# Side-chain changes in a minibinder against ribokinase

The target is ribokinase from Euteleostomi.

Target sequence: MIMCDQAFDVVVVGSCMTDLVSQAPRLPKAGETIHGHKFFIGFGGKGANQCVQAARLGVKTAMICKVGKDYFGDSHIRNFKDNGVHTDFAWQTSEEATGAASITVNDAGENAIVIVGGANMLLGPEELHRAVPVISRAKVLVCQLEISPNTSLEALRMAKQHKAKTIFNPAPAMTDLDPEFYRLSDVFCCNESEVLSDECWGGRDRWEWE

Starting binder: MKLRYELKDIDIRPSKRLLRRAGRELLPVRVTTVDHSGRPPRTTETIYFINVEALKDEWFARFIMRWIIDKAIFQ

Predicted structure:
């Protein structure tokens, strides 16, 4: 037996971001060099975070993502494995670096953030079709908007075609989101920092779509 | 790190447009996380809209409640 197909409880299709965090007294201005007092690297990305969360609940979990063929990509895959996440469909590419967020935090807790999607943006609908054996047997599929929206939508379609439950985190906020996202989702989750347009709030028509 | 969560009665309703696009009945769940590690305590809110028909699957209903509660604790 060379390979054994596994049925997973939760399959996450989403992003991996390496958070590069600098703490400084204030945010630098354009052209300025200032000194910080702490630097650290963290495992980020809504996809990766939600995947590790699922694994920590003790359910059988797989990640579908694309990272760079680089140190950070290797680190994300190792972190998944350390958390009991199956990584057969965590692909690596040499075409782009692992997604990264450059984060400066001042002493007041304010952030300036630059995000580069990198390899995350190369995860396409065609790669998802190579993951049909995993998606087709999932109980739950989870996705967000930190990869190409077309890829997230295809993941939802594939999941519903195979009668999985779907969890969709429409974050970061996006205008003109395809109504199919809502039709294909069993659960929507929104938080204060990610849905500032009140798109999830009832009592007002905040979900007007063009 | 000290976190606690609160589940409150739902006072948030899906918009008319969301209901039309979803084509199904949605249960709103508001989760408030209070982080007591600082002064004053920080509060964050996450709102879930859950397809009521999906909750008929007992495994999923238990999973989604565990998911919601864990997210409130370990943001």
């Amino acid at each position: 037996m060379i390979m054994c197909d596994q049925a997973f409880d939760v399959v996450v299709v989403g992003s991996c971001m390496t958070d590069l965090v600098s703490q400084a007294p204030r945010l630098p201005k354009a052209g300025e060099t200032i000194h910080g007092h702490k630097f650290f690297i963290g495992f980020g990305g809504k996809g990766a975070n939600q995947c590790v969360q699922a694994a920590r609940l003790g359910v059988k979990t797989a990640m579908i993502c694309k990272v760079g063929k680089d140190y950070f990509g290797d680190s994300h895959i190792r972190n998944f494995k350390d958390n009991g996440v199956h990584t057969d469909f965590a692909w690596q590419t040499s075409e782009e670096a692992t997604g990264a967020a450059s984060i400066t935090v001042n002493d007041a807790g304010e952030n300036a953030i630059v995000i580069v999607g990198g390899a995350n943006m190369l995860l396409g609908p065609e790669e998802l079709h190579r993951a049909v054996p995993v998606i087709s047997r999932a109980k739950v599929l989870v996705c967000q908007l930190e990869i190409s929206p077309n890829t997230s939508l295809e993941a939802l379609r594939m999941a519903k075609q195979h009668k999985a439950k779907t969890i969709f985190n429409p974050a970061p906020a996006m205008t003109d989101l395809d109504p199919e996202f809502y039709r294909l989702s069993d659960v929507f989750c929104c938080n204060e920092s990610e849905v500032l347009s009140d798109e999830c709030w009832g009592g007002r028509d905040r979900w007007e779509w063009e | 790190m000290k976190l606690r969560y609160e589940l409150k009665d739902i006072d948030i309703r899906p918009s008319k447009r969301l209901l039309r696009r979803a084509g199904r009945e949605l249960l709103p769940v508001r989760v408030t996380t209070v982080d007591h590690s600082g002064r004053p305590p920080r509060t964050t809110e996450t709102i879930y809209f859950i397809n009521v028909e999906a909750l008929k699957d007992e495994w999923f209903a238990r999973f989604i409640m565990r998911w919601i509660i864990d997210k409130a604790i370990f943001q």

Nothing here is measured: all structures and effects on binding are computed predictions.

## The pairing strand and the interface helix

Round 1 changes binder Ile12 to Glu, Glu45 to Asp and Phe60 to Arg. Originally, Ile12 rests on target Trp201, Glu45 pairs its backbone with target Glu192, and Phe60 lies against target Val140, Lys165 and Val187. The combination is predicted to weaken binding greatly, so the starting design remains the parent. No reliable pose emerges, but placing charges at two largely nonpolar contacts is a plausible cause.

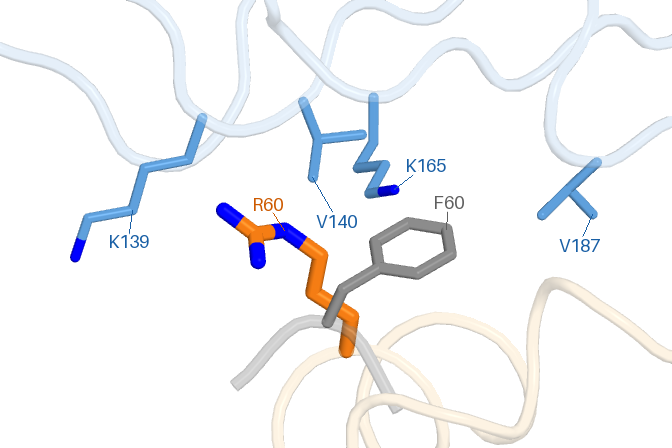
Phe60 to Arg near target Val140, Lys165 and Val187, with the old side chain gray, the new one orange and target residues blue. The close-ups each come from a single predicted structure, whose polar contacts are dashed; the text goes by what most predictions agree on, which may be fewer bonds.

Round 2 changes Ile47 to Val, Ala54 to Gly and Phe60 to Tyr. Ile47 meets target Cys190 and Trp201, while binder Ala54 and Phe60 share target Lys165. This sequence is predicted to bind more loosely. The pose shifts, Val47 loses its backbone pairing, Gly54 has no lasting contact and Tyr60 leaves target Val187; any of these could contribute.

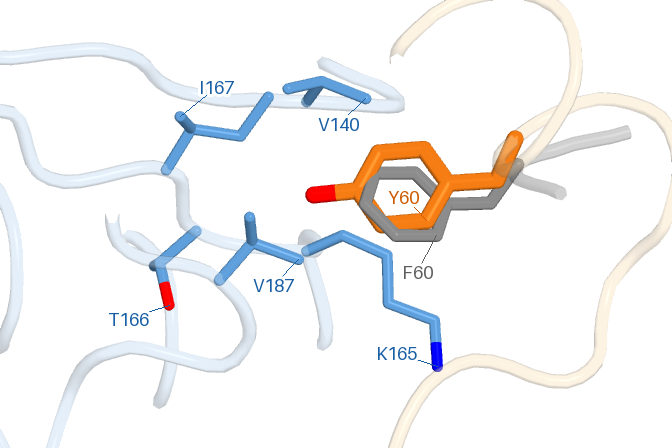
Phe60 to Tyr near target Val140, Lys165 and Val187.

Round 3 changes Arg17 to Asp, Tyr48 to Arg and Ile50 to Phe. Arg17 has no stable partner, while the two strand residues touch target Cys189 and Val187, respectively. The set appears highly detrimental to predicted binding. Both strand contacts persist, but the binder shifts and loses its backbone bond to target Glu192, suggesting disturbed strand pairing.

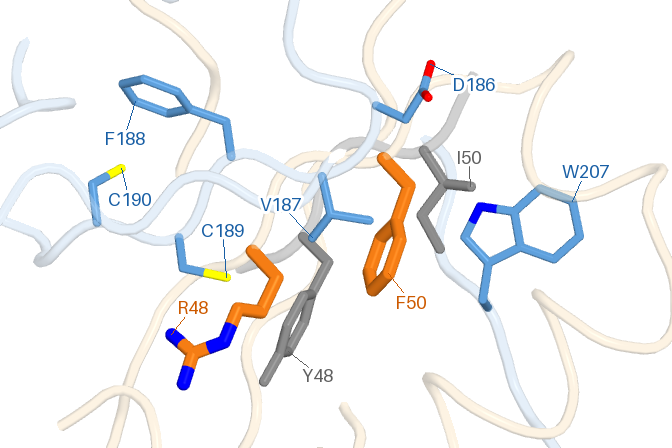
Tyr48 to Arg and Ile50 to Phe near target Val187 and Cys189.

Round 4 changes helix residue Phe63, which contacts target Val10, Leu57, Val59 and Val140, to Trp. Predicted binding is on par with the parent's, and Phe stays. Trp trades target Leu57 and Val59 for Ile167, so this nonpolar patch seems to accept a larger ring without rewarding it.

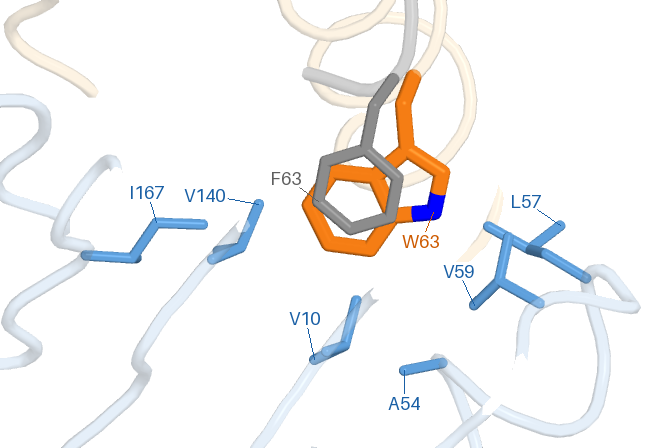
Phe63 to Trp near target Val10, Val140 and Ile167.

## The rim and the helix contacts

Round 5 changes Arg21 to Glu, Ile47 to Met and Phe74 to His. Arg21 touches target Pro179, Ile47 meets target Cys190 and Trp201, and Phe74 has no regular partner. The binder ends up with better predicted binding and becomes the parent. Glu21 adds contact with target Tyr182 and a salt bridge to Arg183, Met47 keeps the old contacts, and His74 grazes target Arg56. The new charge pair may help, although no change is isolated.

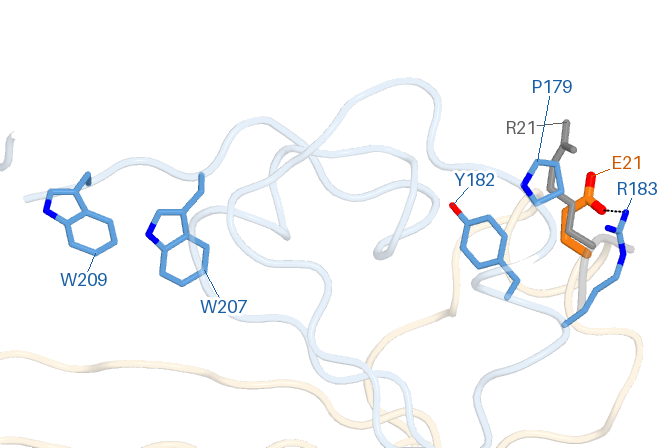
Arg21 to Glu near target Pro179, Tyr182 and Arg183.

Round 6 changes Ser15 to Tyr, Thr46 to Trp and Trp67 to Met. Ser15 bonds to the backbone of target Asp198 and Glu199, Thr46 skims the target strand, and Trp67 spans target Gln50, Gln53, Ala54, Leu57 and Val142. The modelled binder holds the target about as firmly and is set aside. Met67 retains target Gln53, Ala54 and Leu57, while both new rings reach target Cys190, possibly offsetting lost packing.

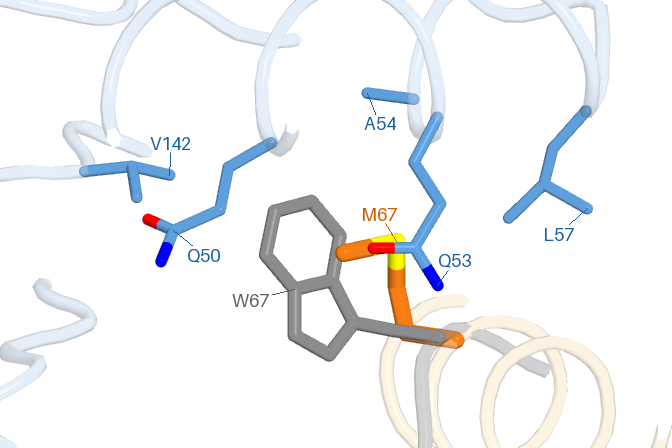
Trp67 to Met near target Gln53, Ala54 and Leu57.

Round 7 changes Arg17 to Gln, Glu21 to Asp and Asn51 to Val. The first two form salt bridges with target Glu199 and Arg183, respectively, and Asn51 hydrogen-bonds to target Asp186. The changes leave predicted binding essentially unchanged and are not kept. Both bridges vanish in a shifted pose while Val51 preserves the backbone pairing, suggesting that these polar side-chain contacts are dispensable.

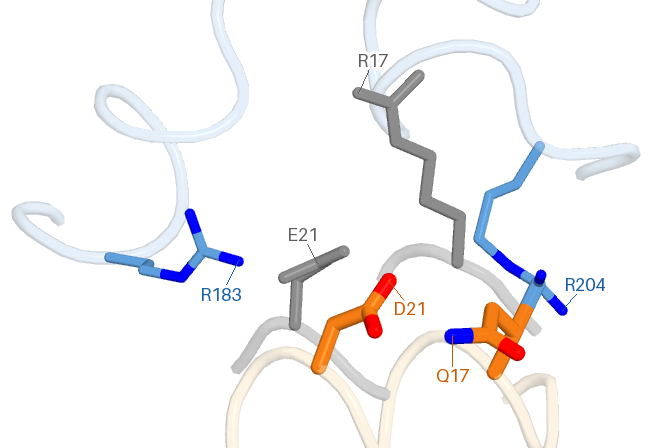
Arg17 to Gln and Glu21 to Asp with target Arg183 and Arg204, the old binder overlaid on the new pose.

Round 8 changes Glu45 to Trp, Phe60 to Trp and Trp67 to Asn. Glu45 here touches target Trp207, Phe60 covers target Val140 and Val187, and Trp67 lies along the target helix around Gln53. This sequence is predicted to bind far more loosely. Both new tryptophans find partners, but Asn67 disengages and the pose shifts. A short polar side chain probably cannot replace the packing of Trp67, though the added bulk elsewhere may also hurt.

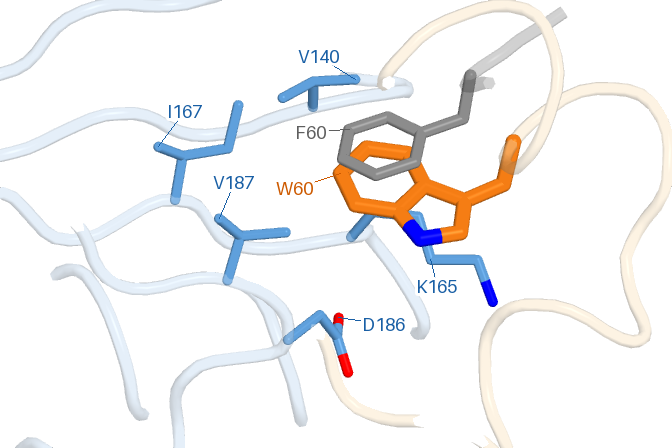
Phe60 to Trp near target Val140, Ile167 and Val187.

## Polar contacts at the edge

Round 9 changes Arg24, which bonds to the backbone of target Tyr182, Arg183 and Ser185, to Gln. This appears inconsequential for predicted binding, and the parent stands. Gln only brushes those residues, implying that the hydrogen bonds add little.

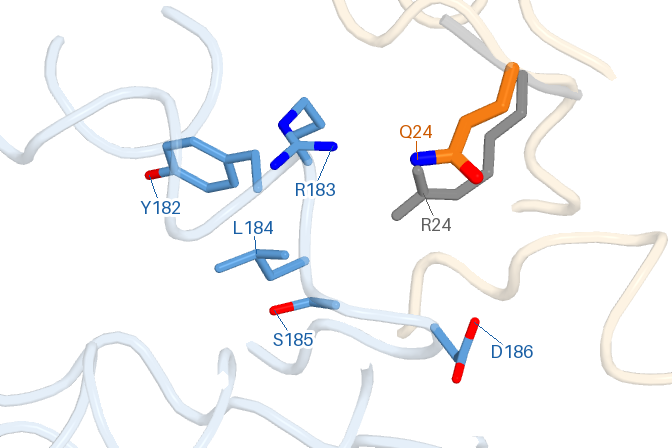
Arg24 to Gln near target Tyr182, Arg183 and Ser185.

Round 10 changes the binder's loop residue Asp57, salt-bridged to target Lys165, to Leu. The variant's computed binding is level with the parent's, so Asp remains. Leu scarcely reaches the lysine; the bridge may be worth little because water competes for both charges.

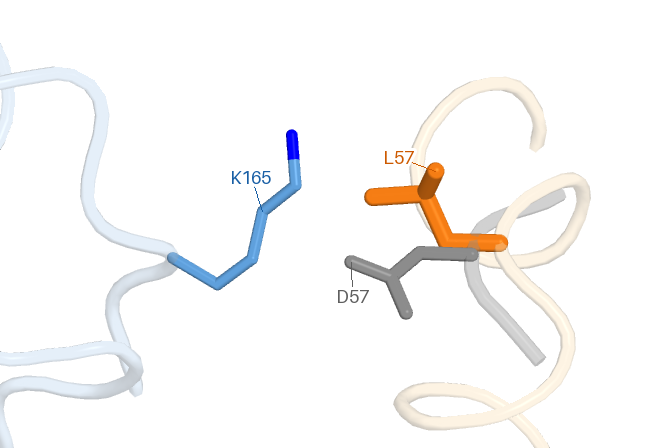
Asp57 to Leu near target Lys165.

Round 11 changes Arg24, with its bonds to the target backbone around Arg183, to Thr. The binder is expected to bind about as well as before, and Arg is retained. Thr makes no lasting contact and the Glu21 bridge to target Arg183 lapses, again suggesting a tolerant edge.

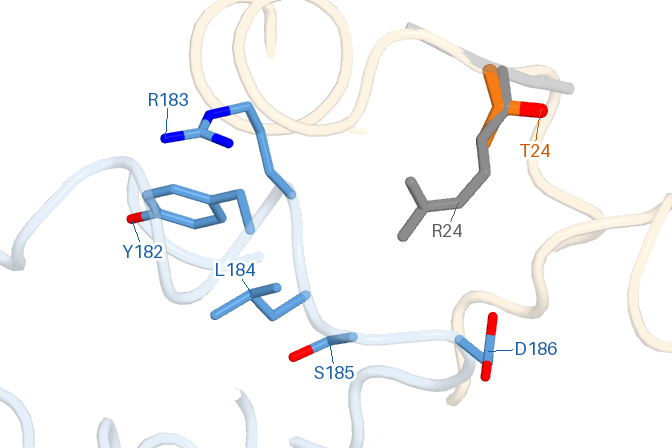
Arg24 to Thr near target Tyr182, Arg183 and Ser185.

## The target's tail and the central contacts

Round 12 changes loop residue Arg17, which contacts target Leu177, Tyr182 and Glu199, to Tyr. With this change the binder is predicted to hold the target more firmly, and it becomes the parent. Tyr17 only grazes target Glu208, but binder Pro28 and Arg30 now meet target Trp209. The benefit may therefore be indirect, through packing against the target's tail.

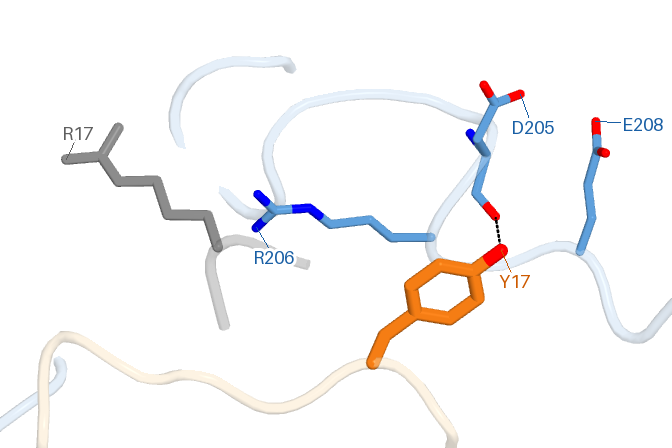
Arg17 to Tyr with target Asp205, Arg206 and Glu208, the old binder overlaid on the new pose.

Round 13 changes Tyr17, in light contact with target Glu208, to Glu. This leaves predicted binding about the same, and Tyr stays. Glu finds no stable partner, so the preceding gain may owe more to removing Arg than to adding a ring.

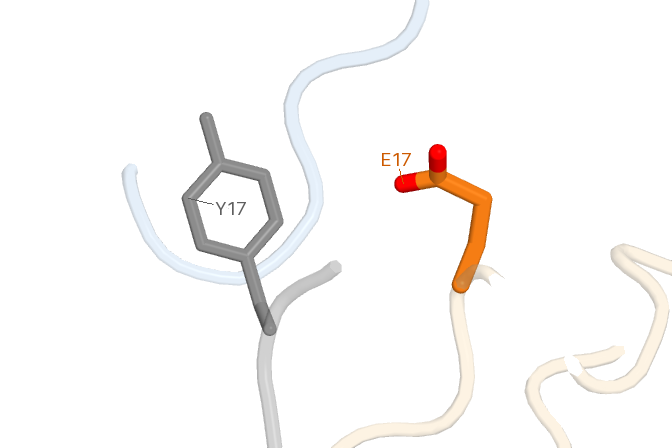
Tyr17 to Glu, the old binder overlaid on the new pose, with no target residue near enough to draw.

Round 14 changes Arg30 to Lys, Trp67 to His and His74 to Leu. Arg30 rests on target Trp209, Trp67 covers the target helix and Val142, and His74 brushes target Arg56. This sequence is predicted to bind more loosely. Lys30 keeps its contact, Leu74 has none, and His67 scarcely reaches target Gln53 and Leu57. Lost packing at position 67 is the likeliest cause, though it is not tested alone.

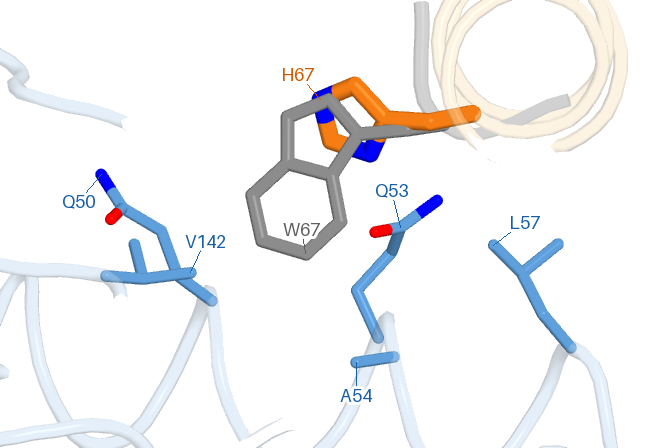
Trp67 to His near target Gln53, Leu57 and Val142.

Round 15 changes Leu19, which lies against target Trp201, to Ser. The change appears neutral for computed binding and is dropped. Ser hydrogen-bonds to target Glu199, perhaps compensating for the lost nonpolar contact.

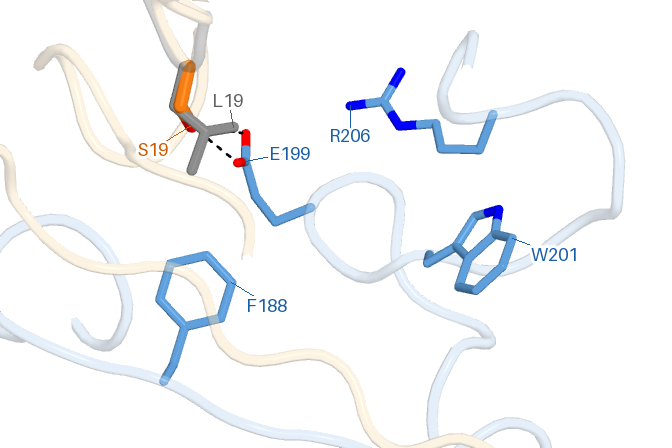
Leu19 to Ser near target Glu199 and Trp201.

Round 16 changes Met47 to Ile, its starting identity. Met pairs with the backbone of target Cys190 and touches Val195 and Trp209. This variant's predicted binding is stronger than that of the parent, which it replaces. Ile keeps the same partners, while binder Pro14 and Ser15 gain bonds to the backbone of target Glu210 and Glu208. A branched, strand-favoring side chain may steady the surface on which the tail settles.

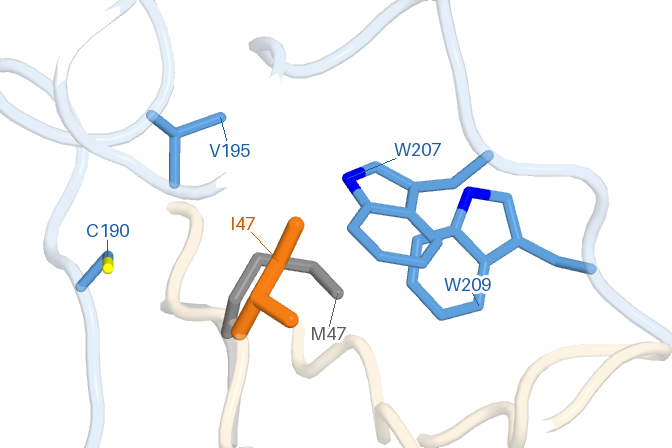
Met47 to Ile near target Cys190, Val195 and Trp209.

Round 17 changes Leu26 to Ile, Thr46 to Val and Phe60 to Asp. Leu26 touches target Phe188, Thr46 skims the target strand, and Phe60 covers target Val140, Lys165 and Val187. The modelled binder holds the target less firmly. Ile26 and Val46 meet target Trp201 and Asn191, and Asp60 forms a salt bridge with target Lys165 but leaves both valines. The bridge probably cannot repay the lost packing, and hydrogen bonds to the tail also disappear.

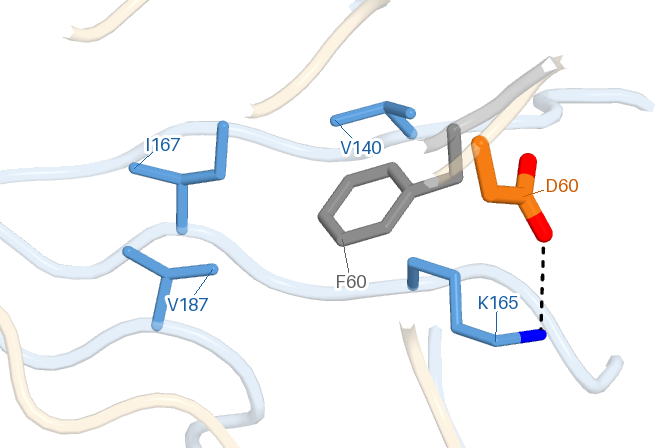
Phe60 to Asp near target Val140, Lys165 and Val187.

Round 18 changes strand residue Phe49, nestled among target Phe188, Trp201 and Trp207, to Gly. This weakens predicted binding. Backbone pairing with target Phe188 survives, but the aromatic packing and several tail contacts go. The ring likely helps organize the tail, and glycine may also loosen the strand.

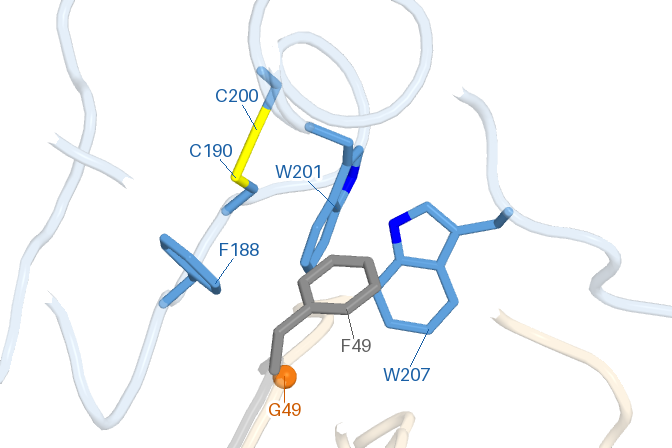
Phe49 to Gly near target Phe188, Trp201 and Trp207.

## The whole interface

The best design comes from round 16 and is predicted to bind far better than the start. It carries Arg17 to Tyr, Arg21 to Glu and Phe74 to His.

Final binder: MKLRYELKDIDIRPSKYLLREAGRELLPVRVTTVDHSGRPPRTTETIYFINVEALKDEWFARFIMRWIIDKAIHQ

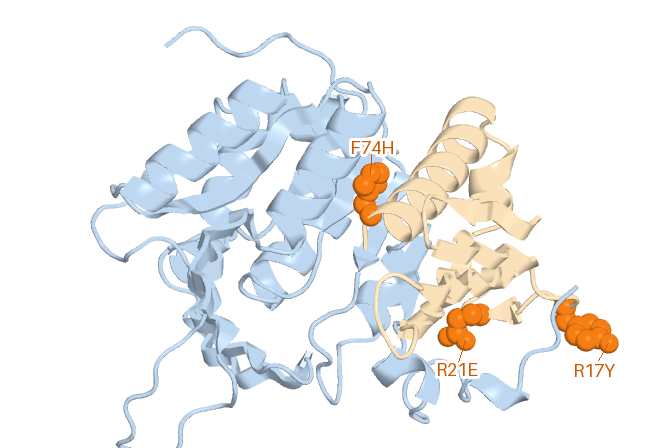
The final complex, with the target pale blue, the binder pale orange and side chains that differ from the start as orange spheres.

The predictions favor a binder strand, positions 45 to 51, paired with the target backbone from Asp186 to Glu192. Single changes support Ile over Met at 47 and a Phe ring at 49, both facing the target's tryptophan-rich tail. On the binder helix, the predictions favor large nonpolar side chains: Phe at 60, Phe or Trp at 63, and Trp at 67, where Met may be tolerated.

They disfavor Gly at 49 and, on evidence from combined changes only, Asn or His at 67; Arg, Asp, Tyr or Trp at 60; and Arg48 with Phe50. Binder position 17 fares better with Tyr or Glu than with Arg, while 19, 24 and 57 accept the substitutions tried. Overall, strand pairing and nonpolar packing appear to matter more to predicted binding than salt bridges at the edge.